# A nanobody against a Micrococcales response regulator

The target is a response regulator from Micrococcales, possibly a single domain of it: MNTIEGATSPWHVLVVDDDELVLEVASLSLRSVGGFSVETAVDGAHAVEACRVRLPDVVLLDMMMPGMDGAETARAIAQLPGAAGLPIVVLTAKGEAVRDGVGDAPVLAVLEKPFDPMTLPDRLRDVLLRA

The starting binder is a nanobody (VHH): QVQLQESGGGLVQPGGSLRLSCAASGFTDSIYFDYWVRQAPEKGLEWVSTIRNSDGKTYYKDSVKGRFTVSRDNAKNTLYLQMNSLKPEDAAQYYCARLYLDDEDNEQAVYRGQGTQVTVSS

The two are predicted to dock like this:
């Protein structure tokens, strides 16, 4: 049972984005509007380490990051113990929600940027419930 | 060239009021959302309020609903945050921020102003 409005355990989301202002807005959207538990990482390496310490219920991952991009980050996370099947959702500026930029990375869904901080939680929830 | 300039911060007693202003200049018409965010010592940025550019709809963090009002004066290109019934936990550096589409690379971008300090002391 998933009861976000007062459930015993909200979904835990790791949000990954190299733009700290975008990261903070997205995380506050998910926490304050969506009722998610939220952890943040500023790049792919920090995201992998965060997952090694504690696996989230879902990773919300920016596609365009310097160094490790979103696809590389998704693949690295998926190789961690217990992380096969971990939902990874990618944010991309490409706009068509197409999987072209993700290649064979283990990505559950692609959401478009710019995101609406008032609807982002519902979009993420919809993806998770359909999985 | 683009600029967001906050003003209106200050010292206020608990229960008091302040109005923050955010004057914008140099931006294109690709603006999607304007936000107020705040940062208390030792904490990251915290979202406070949003106004959507397309229709002016407003949104608030639960802890400020009913106390804070965000608005925009398009003629002055200025965003406002009216803060009433201020509490000690509202003390922070307040920033206006703008989510827009960067015309150069057609990617989502955020610009944040320099901030204005709100202090609430008993």
């Amino acid at each position: 049972m998933n009861t976000i409005e007062g459930a015993t355990s909200p979904w835990h989301v790791l949000v990954v984005d190299d733009d700290e202002l975008v990261l903070e807005v997205a995380s506050l959207s998910l926490r304050s509007v969506g009722g998610f538990s939220v952890e943040t990482a500023v790049d792919g390496a920090h995201a992998v380490e965060a997952c090694r310490v504690r696996l989230p219920d879902v990773v919300l991952l920016d596609m365009m990051m310097p160094g490790m991009d979103g696809a590389e980050t998704a693949r690295a996370i998926a190789q961690l113990p217990g992380a096969a099947g971990l939902p990874i959702v990618v944010l991309t500026a490409k706009g068509e929600a197409v999987r072209d930029g993700v290649g064979d990375a283990p990505v559950l869904a692609v959401l478009e940027k710019p995101f609406d901080p008032m609807t982002l939680p519902d979009r993420l929830r919809d993806v998770l419930l359909r999985a | 060239q683009v600029q967001l300039q906050e003003s209106g911060g200050g010292l206020v007693q608990p229960g008091g009021s302040l109005r923050l202003s955010c004057a914008a200049s140099g931006f294109t018409d690709s603006i999607y959302f304007d936000y107020w965010v705040r940062q208390a010592p030792e904490k990251g940025l915290e979202w406070v309020s949003t106004i959507r550019n397309s229709d002016g709809k407003t949104y608030y963090k639960d802890s400020v609903k009913g106390r804070f009002t965000v608005s925009r004066d398009n003629a002055k290109n200025t965003l406002y945050l009216q803060m009433n019934s201020l509490k000690p936990e509202d003390a922070a550096q307040y920033y206006c921020a703008r989510l827009y589409l960067d015309d150069e690379d057609n990617e989502q971008a955020v610009y944040r102003g320099q901030g204005t300090q709100v202090t609430v002391s008993s």

Every structure here is a model, and each effect on binding is computed rather than measured. Residues are numbered sequentially along each chain, not by an antibody scheme.

The site combines a helical surface of the target with its loop from K113 to M118. On the helical side, binder V110 rests against target L21 and V22, while framework residues L45 and W47 cover target E24 and L28, respectively. Along the loop, binder Y32, F33 and Q108 supply packing, and binder R52 forms a salt bridge with target D116. Each step mutates the parent sequence, meaning the best-ranked binder so far, and is compared with it.

## CDR1 and CDR3 across the loop and helix

What happens with F33H+L99M+Q108L? The variant ranks worse. In the parent, F33 of CDR1 lies against target D116 and P117, and L99 of CDR3 grazes target P114 and F115. Binder Q108, also in CDR3, packs along target K113 to F115 and hydrogen bonds to the F115 backbone. A leucine side chain cannot make that bond, but the variant has no reliable placement, and none of the three mutations can be singled out.

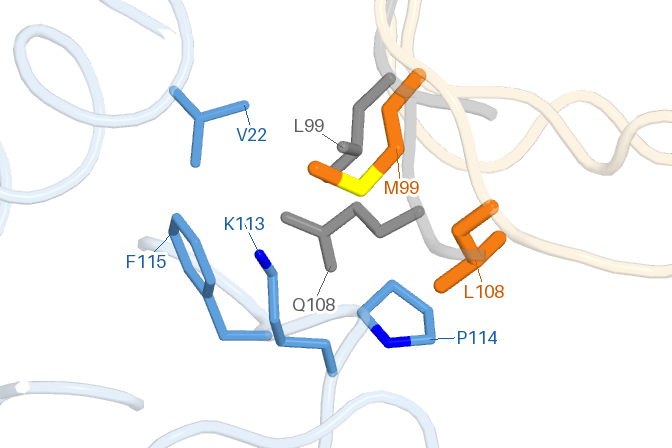
Q108L+L99M laid onto the parent's pose near target V22, K113, P114 and F115, with old side chains gray, new ones orange and target residues blue. Only one of the repeated predictions is pictured each time, with dashes for its possible hydrogen bonds; the description keeps to bonds found in a majority of the models.

What about F33A alone? The predicted effect is negative. Alanine removes the ring that lies on target D116 and P117, and the model no longer settles on a binding position. Aromatic rings pack well against proline, so losing that surface is a plausible cause.

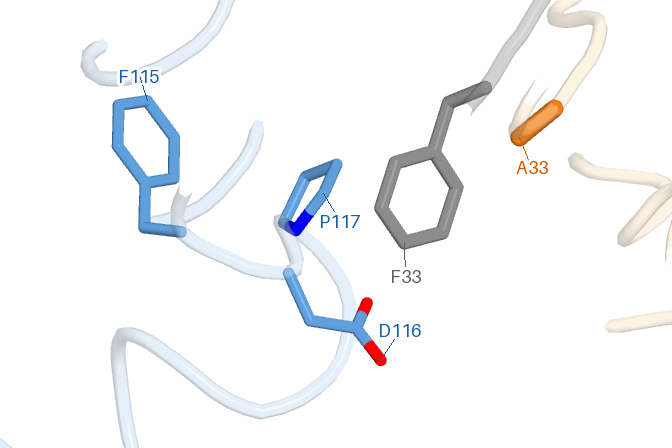
F33A beside target F115, D116 and P117.

How does E107Y+V110L fare in CDR3? It ranks worse than the parent. Binder E107 only brushes target M64, whereas V110 sits on the hydrophobic pair of target L21 and V22. Leucine keeps that chemistry but changes the length and branching. With the variant's position uncertain, either mutation could be responsible.

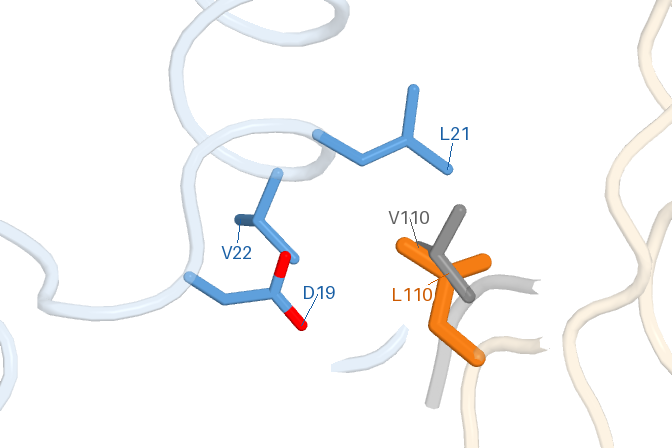
V110L beside target D19, L21 and V22.

And if the aromatic rings are redistributed through Y32L+F33W+Q108Y? The predicted effect is again negative. Binder Y32 gives up the ring that meets target P114, position 33 grows beside target P117, and position 108 loses the amide facing the target backbone. Any of these might disturb the fit, but no dependable complex emerges to show which.

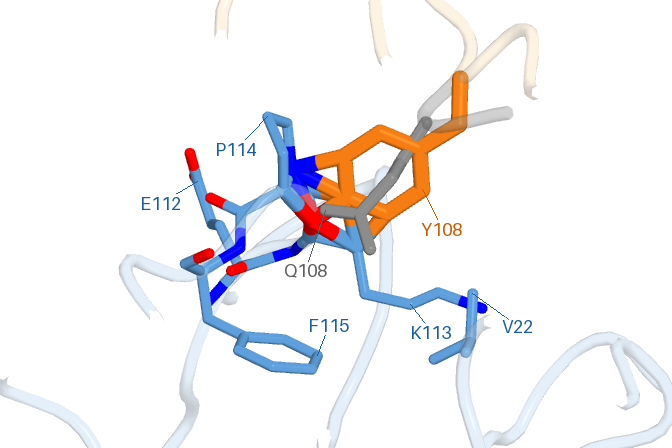
Q108Y among target V22, E112, K113, P114 and F115.

What do three tyrosines, E107Y+Q108Y+V110Y, do for CDR3? They rank worse, so the starting binder remains the parent. The original side chains face target M64, the K113 to F115 stretch, and L21 and V22, respectively. Three large rings may be hard to accommodate there, although their contacts cannot be assigned with confidence.

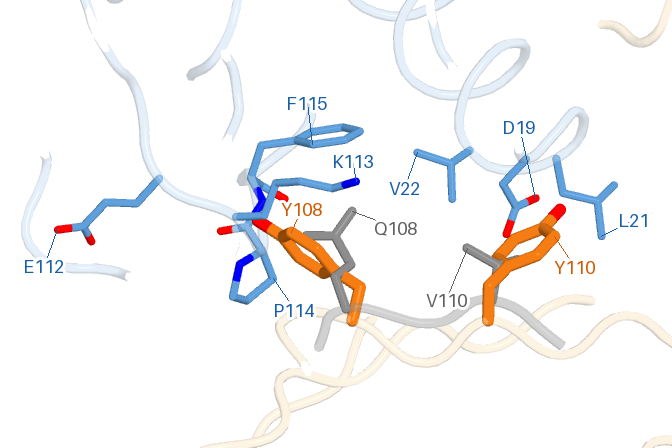
Q108Y+V110Y laid onto the parent's pose near target L21, V22, K113, P114 and F115.

## Around the target's D18, M64 and A93 loops

Where does F33V+K57A+E107R land? It ranks better and becomes the parent sequence. Where binder E107 skimmed target M64, R107 forms a salt bridge with target D18. Binder V33 only grazes target F115 and P117, and position 57 in CDR2 has no lasting contact before or after.

The surrounding interface shifts too. Binder I31, L99 and L101 gain packing on target P114, F115 and A93, respectively, while binder Y32 and Q108 lose theirs on P114, and Q108 loses its bond to the target backbone. A positive charge should suit the acidic cluster of target D17, D18 and D19, but this step does not isolate its contribution.

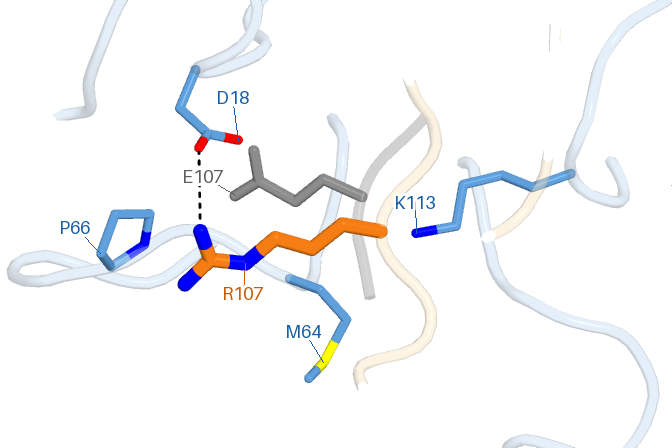
E107R, with the old binder laid onto the new pose, near target D18, M64, P66 and K113.

What follows from D105I in this new parent? The predicted effect is strongly negative. Binder D105 makes only glancing contact with target M64, yet the isoleucine variant cannot be placed reliably. The contacts do not explain so large a change. Aspartate often supports turns, so it may help shape CDR3.

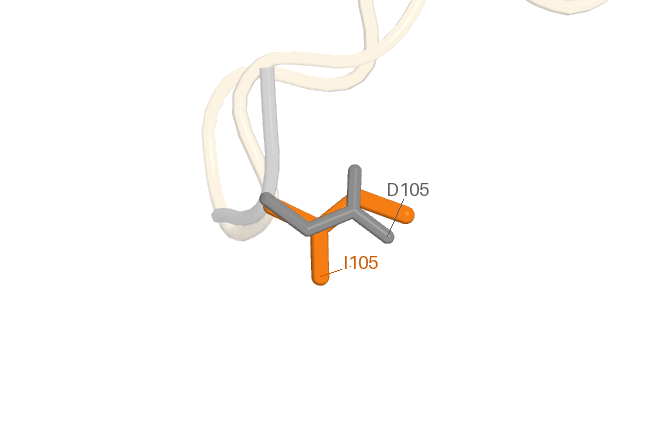
D105I, with no target residue close enough to be drawn.

How does R52S+L101I+A109K compare? It ranks worse. Serine at binder position 52 loses the salt bridge to target D116, and I101 packs on target K113 and P114 where leucine met A93 and K113. Position 109 still only brushes target D19 and V22.

Binder R107 and Q108 gain hydrogen bonds to the backbone of target M64 and F115, respectively, but binder N106 loses its hold on target A93 and K113. The missing salt bridge and N106 contacts are both plausible costs.

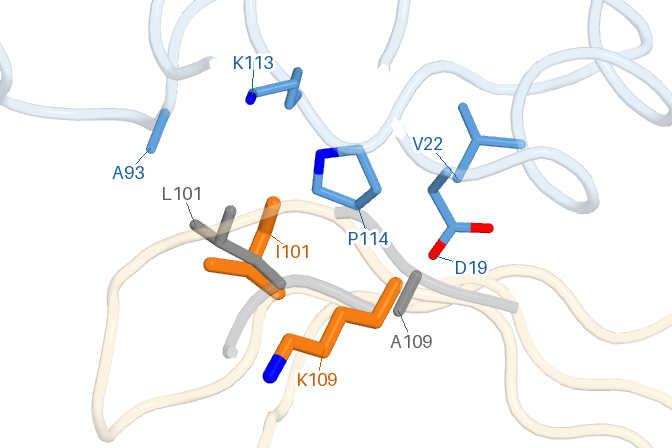
L101I+A109K near target D19, V22, A93, K113 and P114.

What does N106G do by itself? It ranks far worse. Binder N106 packs against target A93 and bonds through its own backbone to target K113, while the glycine variant finds no convincing position. Glycine retains the backbone atoms for that bond, which suggests that the asparagine side chain matters for packing or for holding the loop in shape.

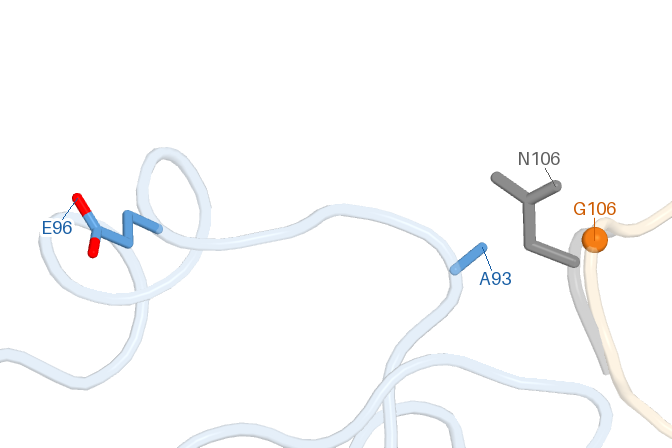
N106G beside target A93 and E96.

And L99F+N106S? Here too the predicted effect is strongly negative. In the parent, binder L99 fits against target P114 and F115, and N106 against target A93; the variant's contacts are unresolved. Phenylalanine may crowd the target loop, and serine, like glycine, may be too small to replace asparagine. The two effects cannot be separated.

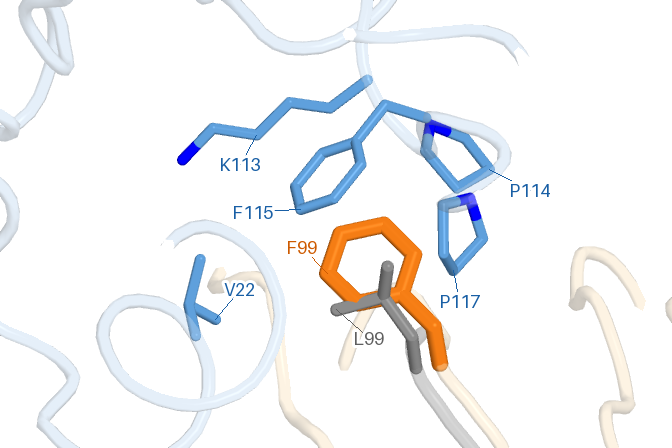
L99F among target V22, K113, P114, F115 and P117.

What comes of I31W+R107L? The pair ranks far worse. Tryptophan adds bulk where binder I31 meets target P114, and leucine cannot keep the salt bridge from binder R107 to target D18. The result fits a role for that charge pair, though two mutations and no trustworthy complex leave the cause open.

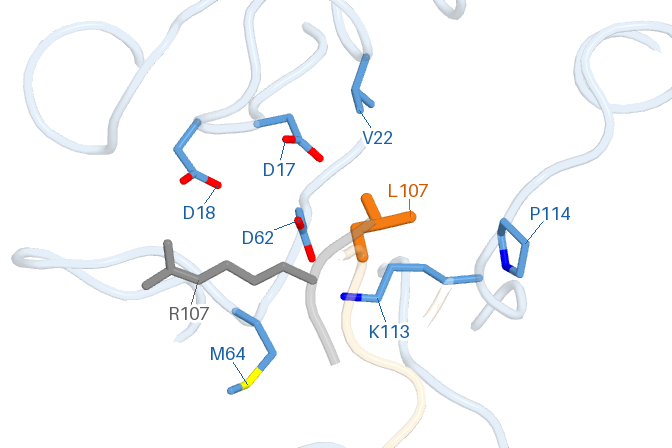
R107L laid onto the parent's pose near target D17, D18, D62, M64 and K113.

## Along the target's P114 to T119 stretch

How does CDR2 respond to Y59Q? The predicted effect is about neutral, and the parent keeps Y59. Glutamine packs against target M118 and T119 as tyrosine does, so the ring appears dispensable. Elsewhere, binder V33, Y35 and W47 gain packing on target D116, P117 and S29, respectively, while binder R112 loses a salt bridge to target E24.

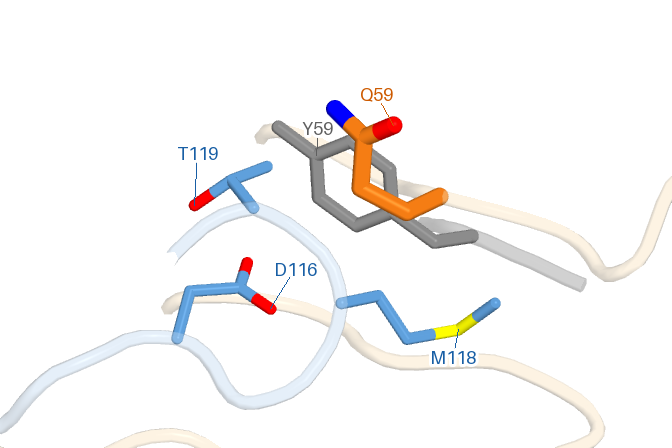
Y59Q beside target D116, M118 and T119.

What if V33F returns the starting residue to CDR1? The variant ranks better and is carried forward. Valine hardly reaches target F115 and P117, whereas phenylalanine lies along the whole run from P114 to P117. Binder T50 also gains packing on target M118, while L101 leaves target A93. The broader coverage probably explains the gain, and it suggests that F33V+K57A+E107R ranked better despite its valine.

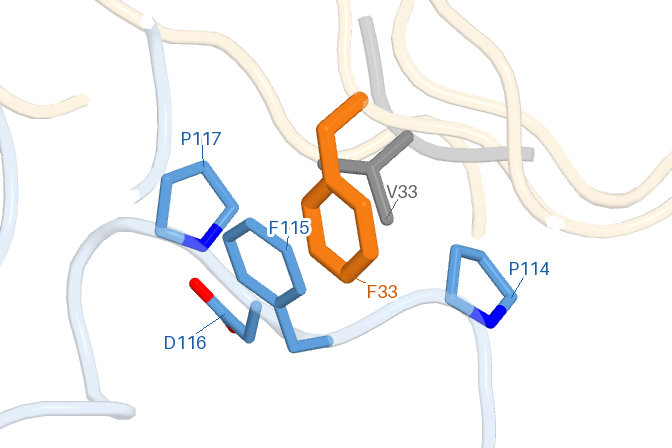
V33F beside target P114, F115, D116 and P117.

## Beside the target's D19, L21 and V22

Which way does D29S+A109R move the ranking? The predicted effect is positive, and both mutations join the parent sequence. Binder position 29 has no persistent target contact in either form, and R109, like alanine, only skims target D19 and V22. The new packing is elsewhere, between binder L99 and target V25. Direct contacts at the mutated positions do not explain the gain, although both mutations make the binder more positive, which may suit this acidic site.

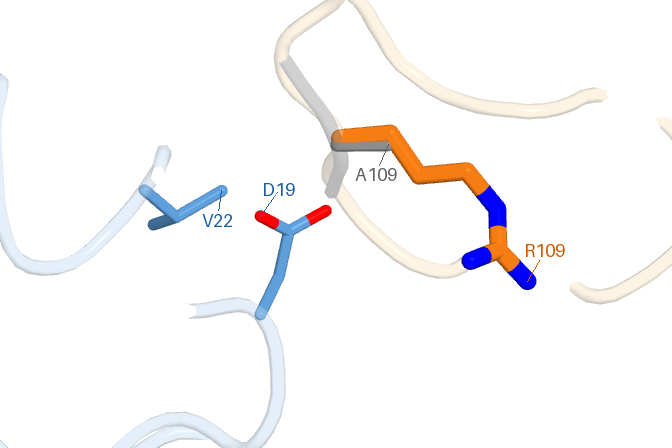
A109R beside target D19 and V22.

What happens when two side chains shrink in F33V+V110A? The variant ranks worse, and the parent stands. Binder V33 again makes only light contact with target F115 and P117, giving up the ring's broad packing. Binder A110 still meets target L21 and V22 and adds a hydrogen bond from its backbone to target D19. The earlier single mutation V33F points to position 33 as a likely cost, while the effect of V110A alone is unknown.

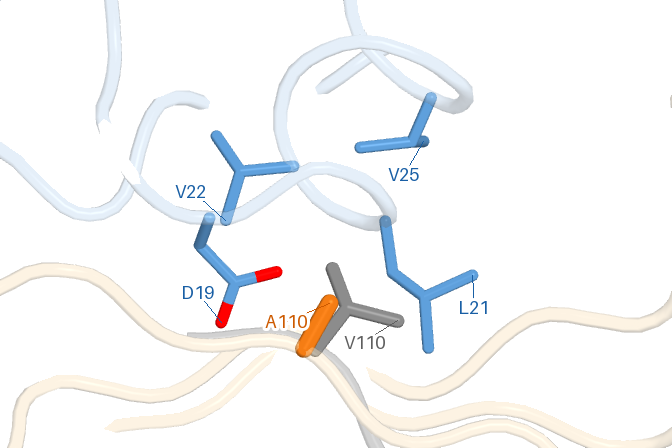
V110A beside target D19, L21, V22 and V25.

## The interface as a whole

The best-ranked design carries D29S+K57A+E107R+A109R relative to the start: QVQLQESGGGLVQPGGSLRLSCAASGFTSSIYFDYWVRQAPEKGLEWVSTIRNSDGATYYKDSVKGRFTVSRDNAKNTLYLQMNSLKPEDAAQYYCARLYLDDEDNRQRVYRGQGTQVTVSS

It ranks far better than the starting binder in predicted binding, and its interface is modelled with confidence.

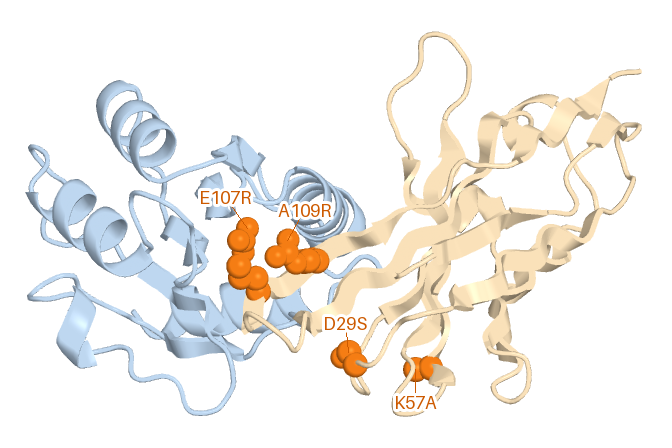
The whole final complex, with the target pale blue, the binder pale orange and the side chains that differ from the start as orange spheres.

So what does this target want from a binder? The predictions favor broad packing over its P114 to P117 loop, supplied by phenylalanine at binder position 33 and the aliphatic I31 and L99. Binder Q108 adds a polar fit, with hydrogen bonds to target D17 and the F115 backbone. On the helical side, binder V110, Y35 and W47 cover target L21, V22, V25 and L28.

Around that packing, the favored design pairs arginines with acids: binder R52 with target D116, R107 with D18, and R112 with E24. The predictions also favor keeping binder D105 and N106, possibly for the shape of CDR3, while position 59 accepts either tyrosine or glutamine.

They disfavor small side chains at binder position 33, isoleucine at 105 and glycine at 106. With less certainty about individual causes, they also disfavor combinations that remove the R52 or R107 salt bridge or put bulky rings at binder positions 31, 99, 107, 108 or 110.